Scientist: The target is a DUF86 domain-containing protein from Methanobrevibacter sp.

Target sequence: MIDKNATESMEQAVCYELRNIIKEHGAFYNSEHEGYAILLEEVEELKESVDVIQRYLSDLWTNIRNNEIKNINLDGIGNWARSAAEEAIQVAAVSEKFLSSVNKNTL

Starting minibinder: MSEEAREVLRILREAIPILKELLPILEDDDDDDDDENVAIIAQFISFLINTLERIARAIEDADRRRRR

Here is the predicted structure of the unmutated complex.
Amino acid sequence: MIDKNATESMEQAVCYELRNIIKEHGAFYNSEHEGYAILLEEVEELKESVDVIQRYLSDLWTNIRNNEIKNINLDGIGNWARSAAEEAIQVAAVSEKFLSSVNKNTL
Amino acid sequence: MSEEAREVLRILREAIPILKELLPILEDDDDDDDDENVAIIAQFISFLINTLERIARAIEDADRRRRR
């Protein structure tokens, strides 16, 4: 179960990032196509961090199979998990802006 | 569905299982109260998983509405 205080802190970070995006680029995307293109760019950056995490998981499995437990790098996994979480805040902010625009048009 | 939306869904569907595989590793190795940094990282990964799932569902729902 996620701690409620941590969830609220992450939601506040999303709000701050959304405010910065609006300040630099405006409150609305020019089109649905532009909205998806910007979101795609952000999730591609997130995927880069996830791919590194997957490589660490693959190394973990290989070390277990080769009986080399001492080579497991948990600090590296934690560092890249933090990196992925930071990217998640950006993705959430972009998606909130985009989904708000789309939902107003479809209701 | 636009080409960009399709690519977003593809990326999300690839990323979510990887993150779900990572989460128990962080929670298992640090179930004591000594390493608060790892616990915070696990909470960020949970938040990320939930956020990505919300986005994927929202895109799928929007596509369903356009087709109907």
């Amino acid at each position: 179960m996620i701690d409620k205080n941590a969830t609220e802190s992450m939601e506040q970070a999303v709000c701050y990032e959304l405010r910065n995006i609006i300040k630099e680029h405006g409150a609305f995307y020019n089109s649905e196509h532009e909205g998806y293109a910007i979101l795609l760019e952000e999730v591609e950056e997130l995927k880069e961090s996830v791919d590194v995490i997957q490589r660490y998981l693959s190394d973990l499995w290989t070390n277990i199979r080769n009986n080399e437990i001492k080579n497991i790098n948990l600090d590296g996994i934690g560092n890249w998990a933090r990196s992925a979480a930071e990217e998640a805040i950006q993705v959430a902010a972009v998606s909130e802006k985009f989904l708000s625009s789309v939902n107003k048009n479809t209701l | 569905m636009s080409e960009e939306a399709r690519e977003v869904l593809r990326i999300l569907r690839e990323a979510i299982p990887i993150l779900k595989e990572l989460l128990p590793i962080l929670e298992d190795d640090d179930d004591d109260d000594d390493d608060e940094n790892v616990a915070i990282i696990a909470q960020f990964i949970s938040f990320l998983i939930n956020t990505l799932e919300r986005i994927a569902r929202a895109i799928e729902d929007a596509d369903r509405r356009r087709r109907r």

Colleague: Everything said here about structures and binding comes from computational prediction, not measurement.

Scientist: What do the binder substitutions E7R, L19M and R66Y do?

Colleague: The variant comes out behind the start in the prediction, with no reliable placement on the target. In the starting binder, Glu7 rests against target Leu40, Leu19 meets target Val50, and Arg66 forms a salt bridge with target Glu32. Tyrosine cannot supply that positive charge, but any of the substitutions could be responsible.

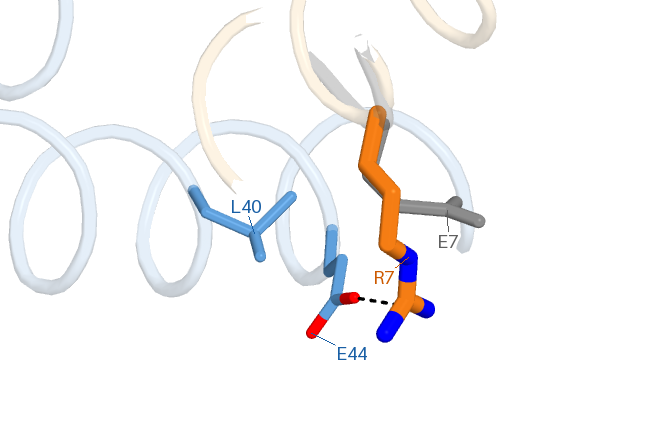
Binder substitution E7R near target Leu40 and Glu44, with the old side chain gray, the new one orange and target residues blue. Each close-up shows one of several predicted models, with close polar atoms joined by dashes; the text goes by what most predictions agree on, which may be fewer bonds.

Scientist: And D29L, F44Y and I55V?

Colleague: This variant outperforms the start in silico and becomes the reference, the design we build on. Binder Tyr44 keeps phenylalanine's contacts with target Met10 and Ala85 and adds Ala81 and Arg82, perhaps because a hydroxyl suits that partly polar patch. Val55 still meets target Ser95, and Leu29 only grazes target Leu74. Binder Glu21 also gains a hydrogen bond to target Trp61, so the credit cannot be assigned.

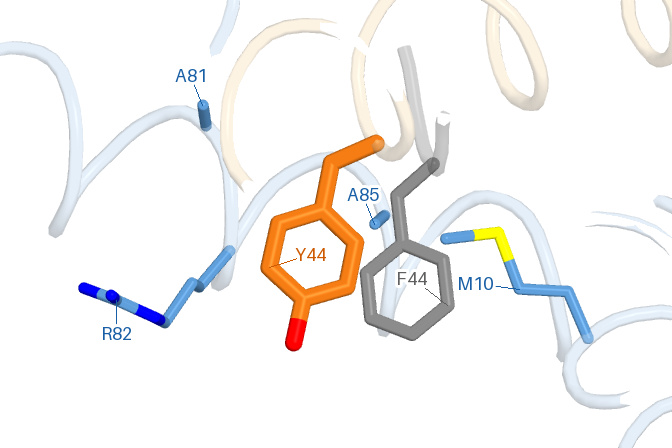
F44Y with target Met10, Ala81, Arg82 and Ala85.

Scientist: How about E14Y, I41Q and I59T?

Colleague: The prediction is about level, so the reference stays. Binder Tyr14 trades a salt bridge with target Lys47 for packing against Lys47 and Val50 and hydrogen bonds to Asp51 and Gln54, possibly an even exchange. Binder Gln41 and Thr59 keep their respective contacts with target Gly78 and Tyr36.

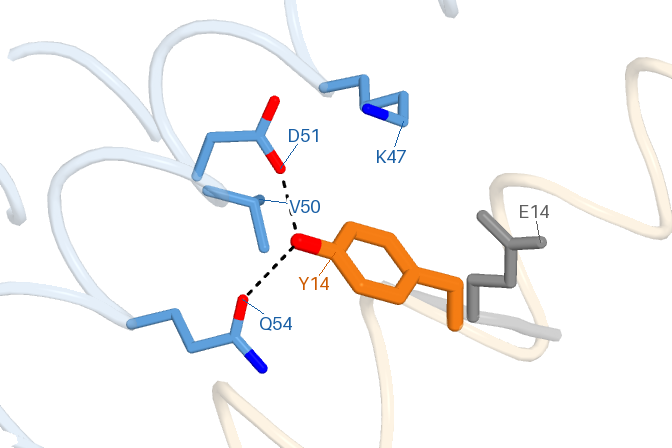
E14Y with target Lys47, Val50, Asp51 and Gln54.

Scientist: What happens with Q43G, S46T and D63E?

Colleague: Predicted binding hardly moves, and they are not kept. Binder Gln43 lay against target Ile2 and Ala6, whereas glycine just brushes Ile2. Thr46 touches target Ile2 as serine did, and Glu63 brings a like charge near target Glu32. The contacts don't explain why this costs so little.

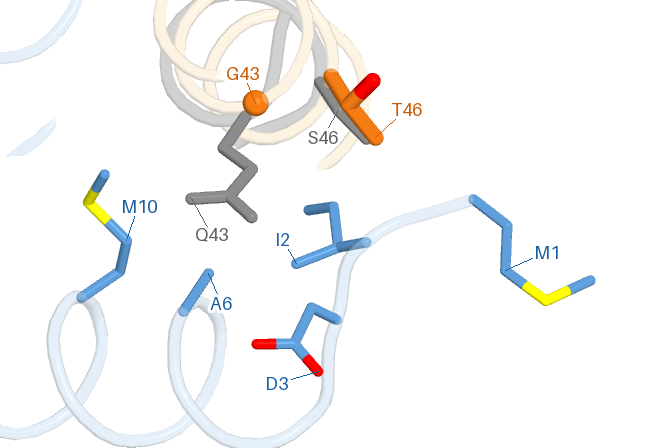
Q43G and S46T with target Ile2, Asp3, Ala6 and Met10.

Scientist: Suppose we take I11V, L29F and A58P?

Colleague: The model rates it about even with the reference, which stands. Binder Val11 still reaches target Val43 and Lys47. Phe29 turns a glancing contact with target Leu74 into packing against Leu60 and Leu74, and Pro58 stays beside target Leu99. Proline strains helices, which might offset the added packing.

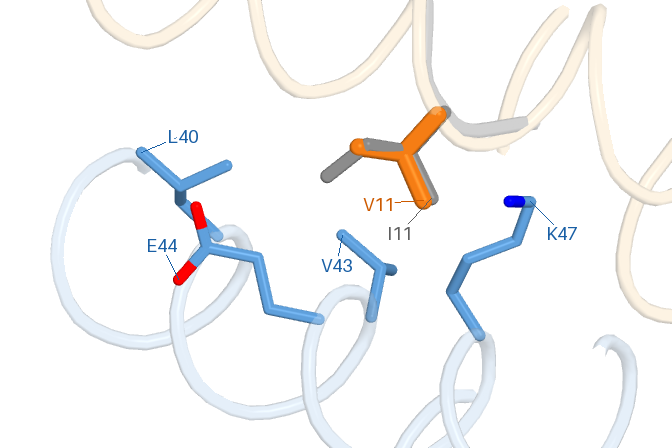
I11V with target Leu40, Val43, Glu44 and Lys47.

Scientist: What of L19V, I41L and F47M?

Colleague: That variant is far less likely to bind, by the model, and finds no dependable position. In the reference, binder Leu19 meets target Val50, Ile41 meets target Gly78, and Phe47 lies across target Met10, Ala88 and Ile89. The replacements are all hydrophobic too, so shape probably matters.

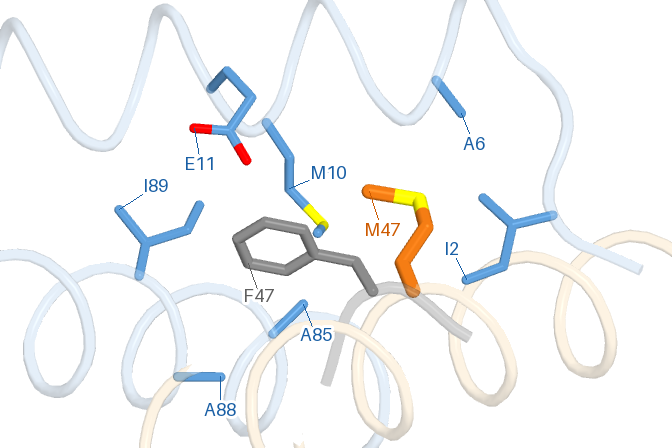
F47M with target Met10, Ala85, Ala88 and Ile89.

Scientist: And V8E, L26F and S46D?

Colleague: They fall far behind in the prediction, and the docking is too uncertain to interpret. Binder Val8 sat against target Leu39 and Leu40, Ser46 against target Ile2, and Leu26 at the fringe of target Ile77. Placing carboxylates against such greasy side chains plausibly costs hydration with nothing in return.

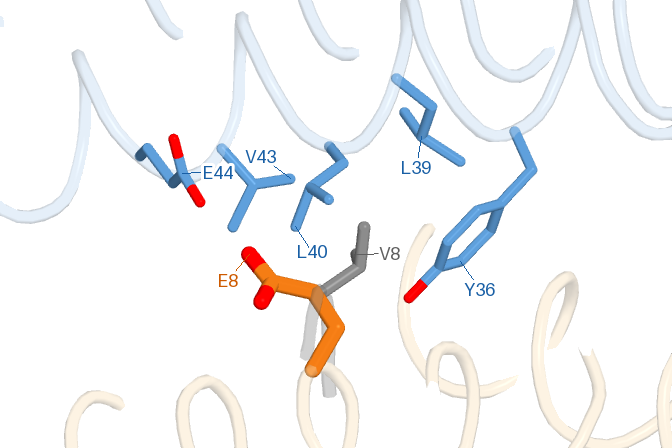
V8E with target Tyr36, Leu39, Leu40 and Val43.

Scientist: How do I11A, E27D and I41W fare?

Colleague: The variant is predicted to bind much more weakly. Binder Ala11 scarcely reaches target Val43 and Lys47, which isoleucine covered. Trp41 still meets only target Gly78 despite its bulk, and position 27 has no lasting contact either way. Binder Glu21 also loses target Leu57 and Trp61, suggesting a disturbance that spreads.

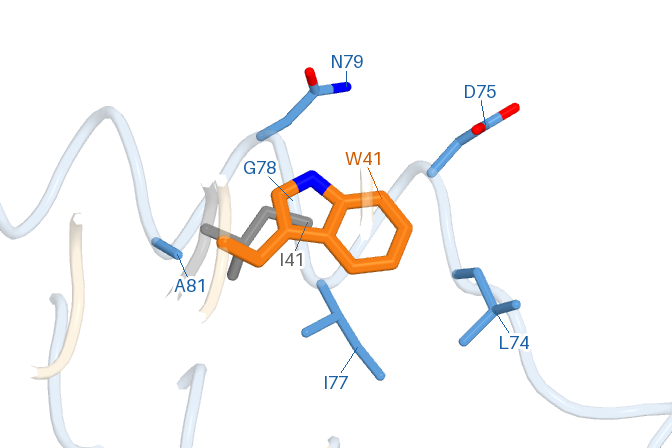
I41W with target Leu74, Ile77, Gly78 and Ala81.

Scientist: What about E7R, I11V and L19F?

Colleague: This underperforms badly in silico, without a trustworthy bound arrangement. Val11 was tolerated earlier, so suspicion falls on the other substitutions: a charge reversal beside target Leu40, and a rigid ring where binder Leu19 met target Val50.

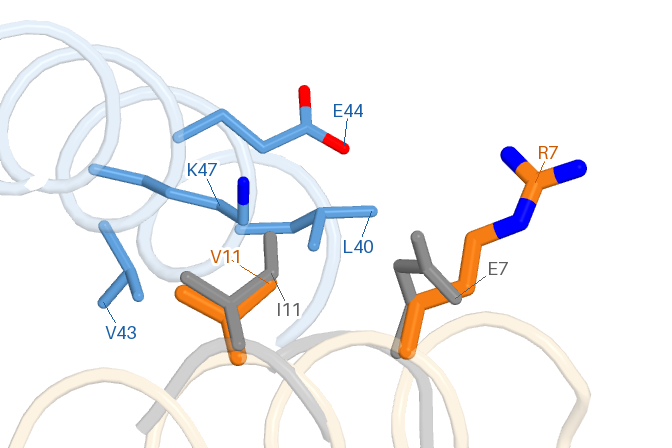
I11V and E7R with target Leu40, Val43, Glu44 and Lys47.

Scientist: And E7P, I18T and I59L?

Colleague: By the model, binding is less likely. Binder Pro7 has only a slight hold on target Leu40 and may distort the first helix. Thr18 keeps target Gln54 but loses Val50. Leu59 leaves target Tyr36 for Leu39, Phe98 and Leu99, while binder Ala5 loses Tyr36 too and Glu21 loses target Leu57 and Trp61.

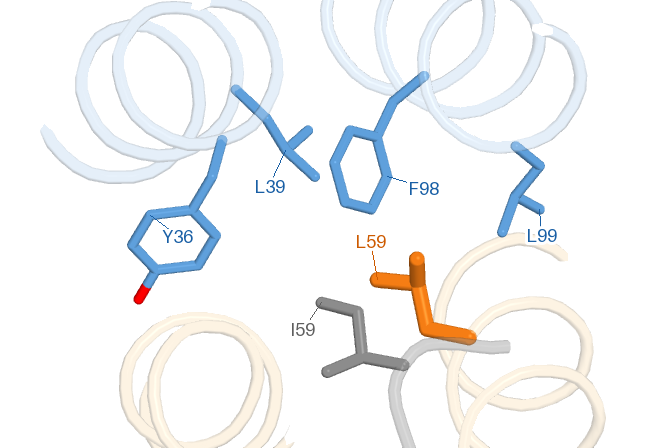
I59L with target Tyr36, Leu39, Phe98 and Leu99.

Scientist: What do I11K, D28R and N37R give?

Colleague: A variant predicted to bind more tightly, and it becomes the reference. Where binder Asn37 had no stable contact, arginine lies along target Leu74 and forms a salt bridge with Asp75. Lys11 keeps target Val43 but gives up Lys47, and Arg28 just reaches target Ile64. All add positive charge to an acidic binder, which may suit the target's carboxylates, though none is tested alone.

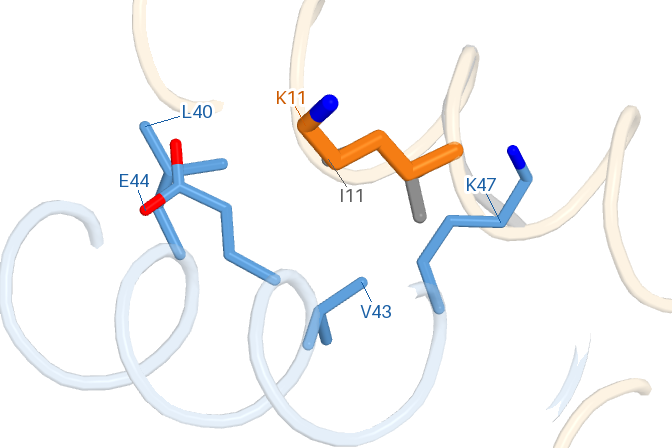
I11K with target Leu40, Val43, Glu44 and Lys47.

Scientist: How does it go with I18T, L22S and I59L?

Colleague: The prediction puts it well behind the reference. Binder Thr18 again loses target Val50, and Leu59 swaps target Tyr36 for Leu39. Ser22 still touches target Leu57, but a small hydroxyl group is probably a poor stand-in for leucine on that hydrophobic surface.

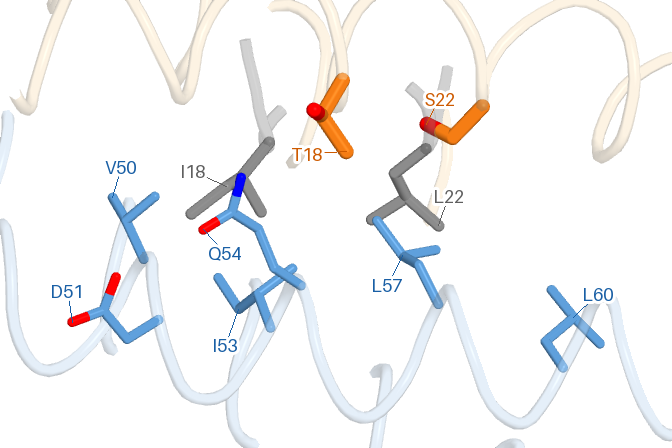
I18T and L22S with target Val50, Ile53, Gln54 and Leu57.

Scientist: And S2P, I18T and A58R?

Colleague: This one comes out ahead in the prediction and is the new reference. Binder Ser2 only skimmed target Tyr36, whereas proline, in a loop where its rigidity is easily accommodated, nestles against target Glu32, His33 and Tyr36. Arg58 improves on alanine's faint contact with target Leu99 and adds a salt bridge to Glu96. Thr18 holds both target Val50 and Gln54 here, so it may be merely tolerated. Binder Leu19 and Leu22 also gain target Trp80.

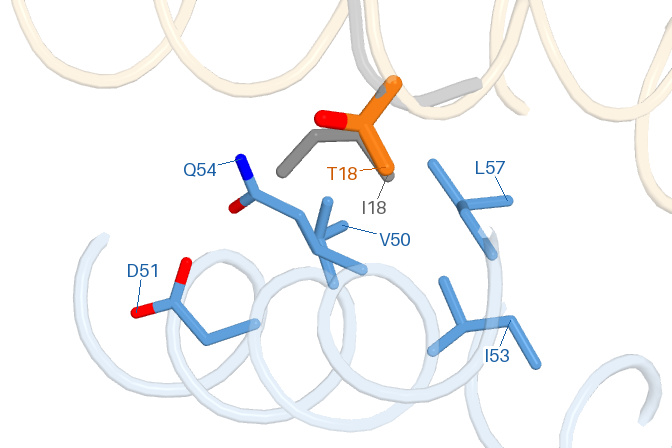
I18T with target Val50, Asp51, Ile53 and Gln54.

Scientist: What follows from V8I, A15I and L22S?

Colleague: Predicted binding is much weaker. Binder Leu22 covered target Ile53, Leu57 and Trp80, while serine only brushes target Gln54 and Leu57. Ile8 shifts from target Leu40 to Tyr36, keeping Leu39, and Ile15 adds target Lys47 to Val50. Both L22S variants fare poorly, which suggests that the leucine matters.

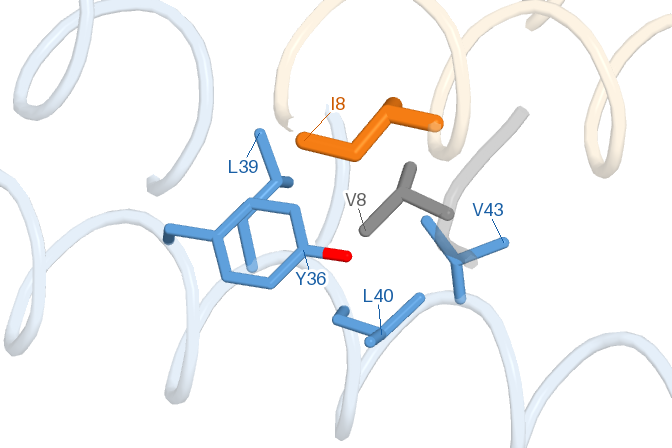
V8I with target Tyr36, Leu39, Leu40 and Val43.

Scientist: How about A15I, D32E and T51L?

Colleague: They underperform by a wide margin in silico. Binder Ile15 extends from target Val50 to Leu46 and Lys47, and Leu51 from target Ala92 to Met10, Val14, Ala88 and Ile89. Position 32 stays peripheral. Yet binder Glu14 loses its salt bridge to target Lys47, so the extra bulk may wedge the helices out of position.

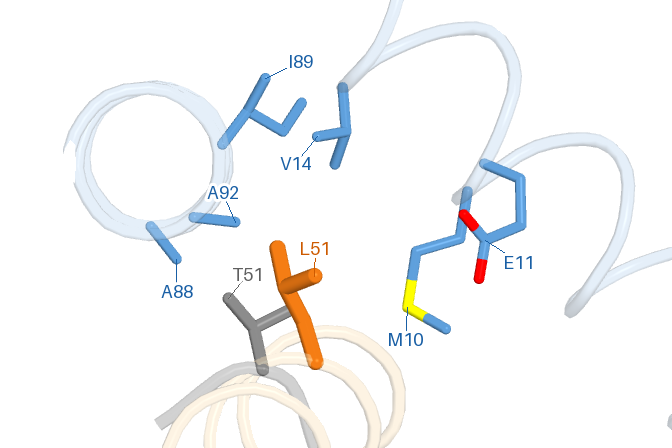
T51L with target Met10, Val14, Ala88, Ile89 and Ala92.

Scientist: And V8I, A15I and T51L together?

Colleague: The variant ends up behind in the prediction. The binder shifts, with Ile8 again leaving target Leu40 for Tyr36, Ile15 adding target Lys47, and Leu51 spreading beyond target Ala92. Binder Pro2 loses target Glu32 and Tyr36, and Glu4 loses its hydrogen bond to target His33. That also fits crowding.

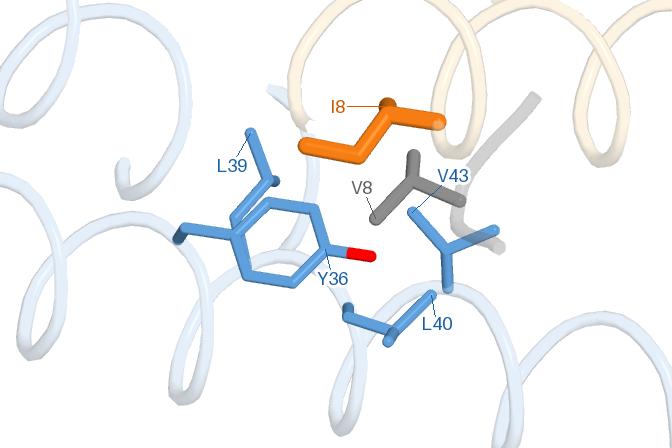
V8I with target Tyr36, Leu39, Leu40 and Val43.

Scientist: What about L48M, T51L and D63E?

Colleague: Binding is less likely, according to the model. Binder Met48 covers target Ala84, Ala85 and Ala88 as leucine did. Glu63 gains a hydrogen bond to target Tyr36 but sits near the like-charged target Glu32. Leu51 again touches more than threonine did, while binder Ala15 loses target Val50. Leu51 recurs in variants that fall behind, making it a suspect.

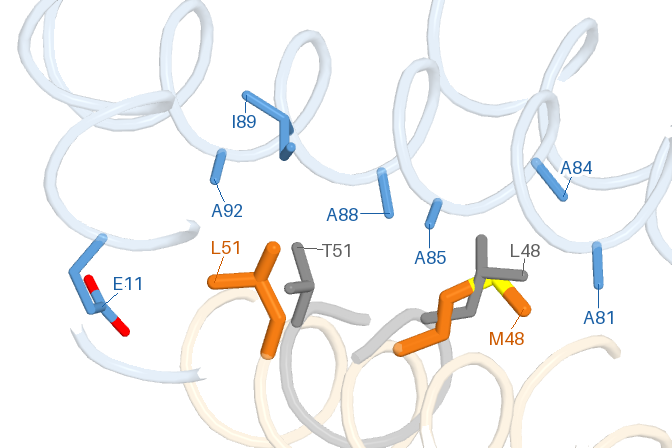
L48M and T51L with target Ala84, Ala85, Ala88, Ile89 and Ala92.

Scientist: What do P2F, E21D and Q43K do?

Colleague: The variant is predicted to bind far more weakly. None of the new residues keeps a lasting contact. Binder Pro2 had met target Glu32, His33 and Tyr36. Glu21 had touched target Leu57 and hydrogen-bonded to Trp61, perhaps beyond aspartate's reach. Gln43 had hydrogen-bonded to target Thr7 and the Ile2 backbone, though glycine was tolerated there earlier.

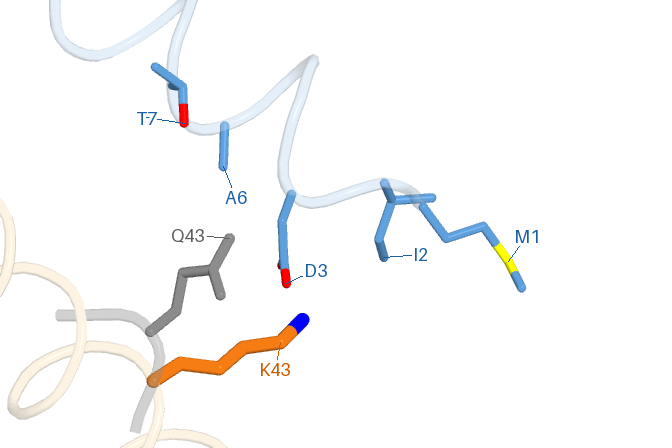
Q43K with target Ile2, Asp3, Ala6 and Thr7.

Scientist: And L19F, A39V and T51F?

Colleague: They trail far behind in silico, with no credible docking. Binder Leu19 had fitted against target Val50 and Trp80, Thr51 against target Ala92, and Ala39 at the edge of target Ile2. Each replacement is larger, so overpacking is a reasonable guess.

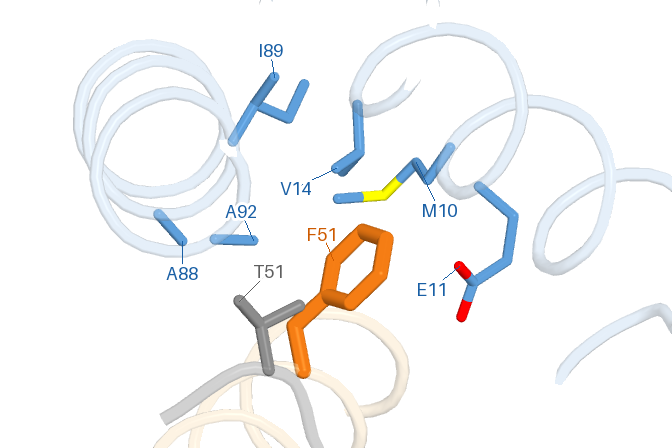
T51F with target Met10, Val14, Ala88, Ile89 and Ala92.

Scientist: Which design is best overall?

Colleague: The one carrying S2P, I11K, I18T, D28R, D29L, N37R, F44Y, I55V and A58R. It comes out far ahead of the start in the prediction, with a confidently modelled interface.

Its sequence: MPEEAREVLRKLREAIPTLKELLPILERLDDDDDDERVAIIAQYISFLINTLERVARRIEDADRRRRR

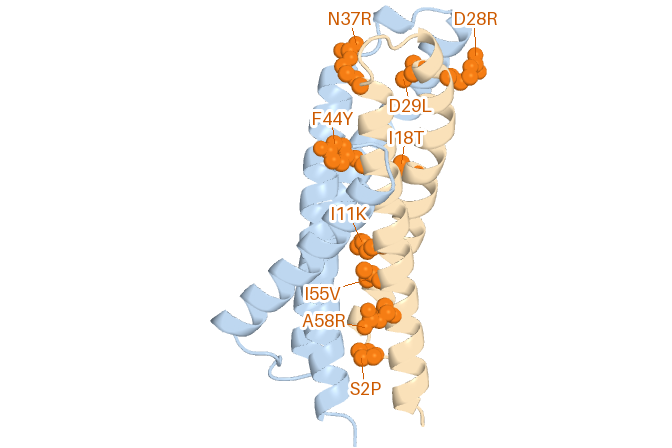
The whole final complex, with the target pale blue, the binder pale orange and side chains that differ from the start as orange spheres.

Scientist: So what does this target want from a binder?

Colleague: The predictions favor a snug hydrophobic centre, though substitutions came in groups and individual preferences are inferred. On the binder's first helix, that means Val8 against target Leu39 and Leu40, and leucines at 19 and 22 against target Val50, Ile53, Leu57 and Trp80. On the second, aromatic Tyr44 and Phe47 cover target Met10 and Ala85, beside aliphatic Leu48. Binder positions 15 and 51, facing target Val50 and Ala92, seem to need small side chains.

Around that centre, the model favors long polar residues with a partner in reach: binder Arg37 and Arg58 for target Asp75 and Glu96, and binder Glu21 for target Trp61. Binder Pro2 suits the patch around target His33. The predictions argue against extra bulk at binder positions 15 and 51, replacing Leu19, serine at 22, and acidic groups facing hydrophobic patches. More contacts at one position do not guarantee better predicted binding.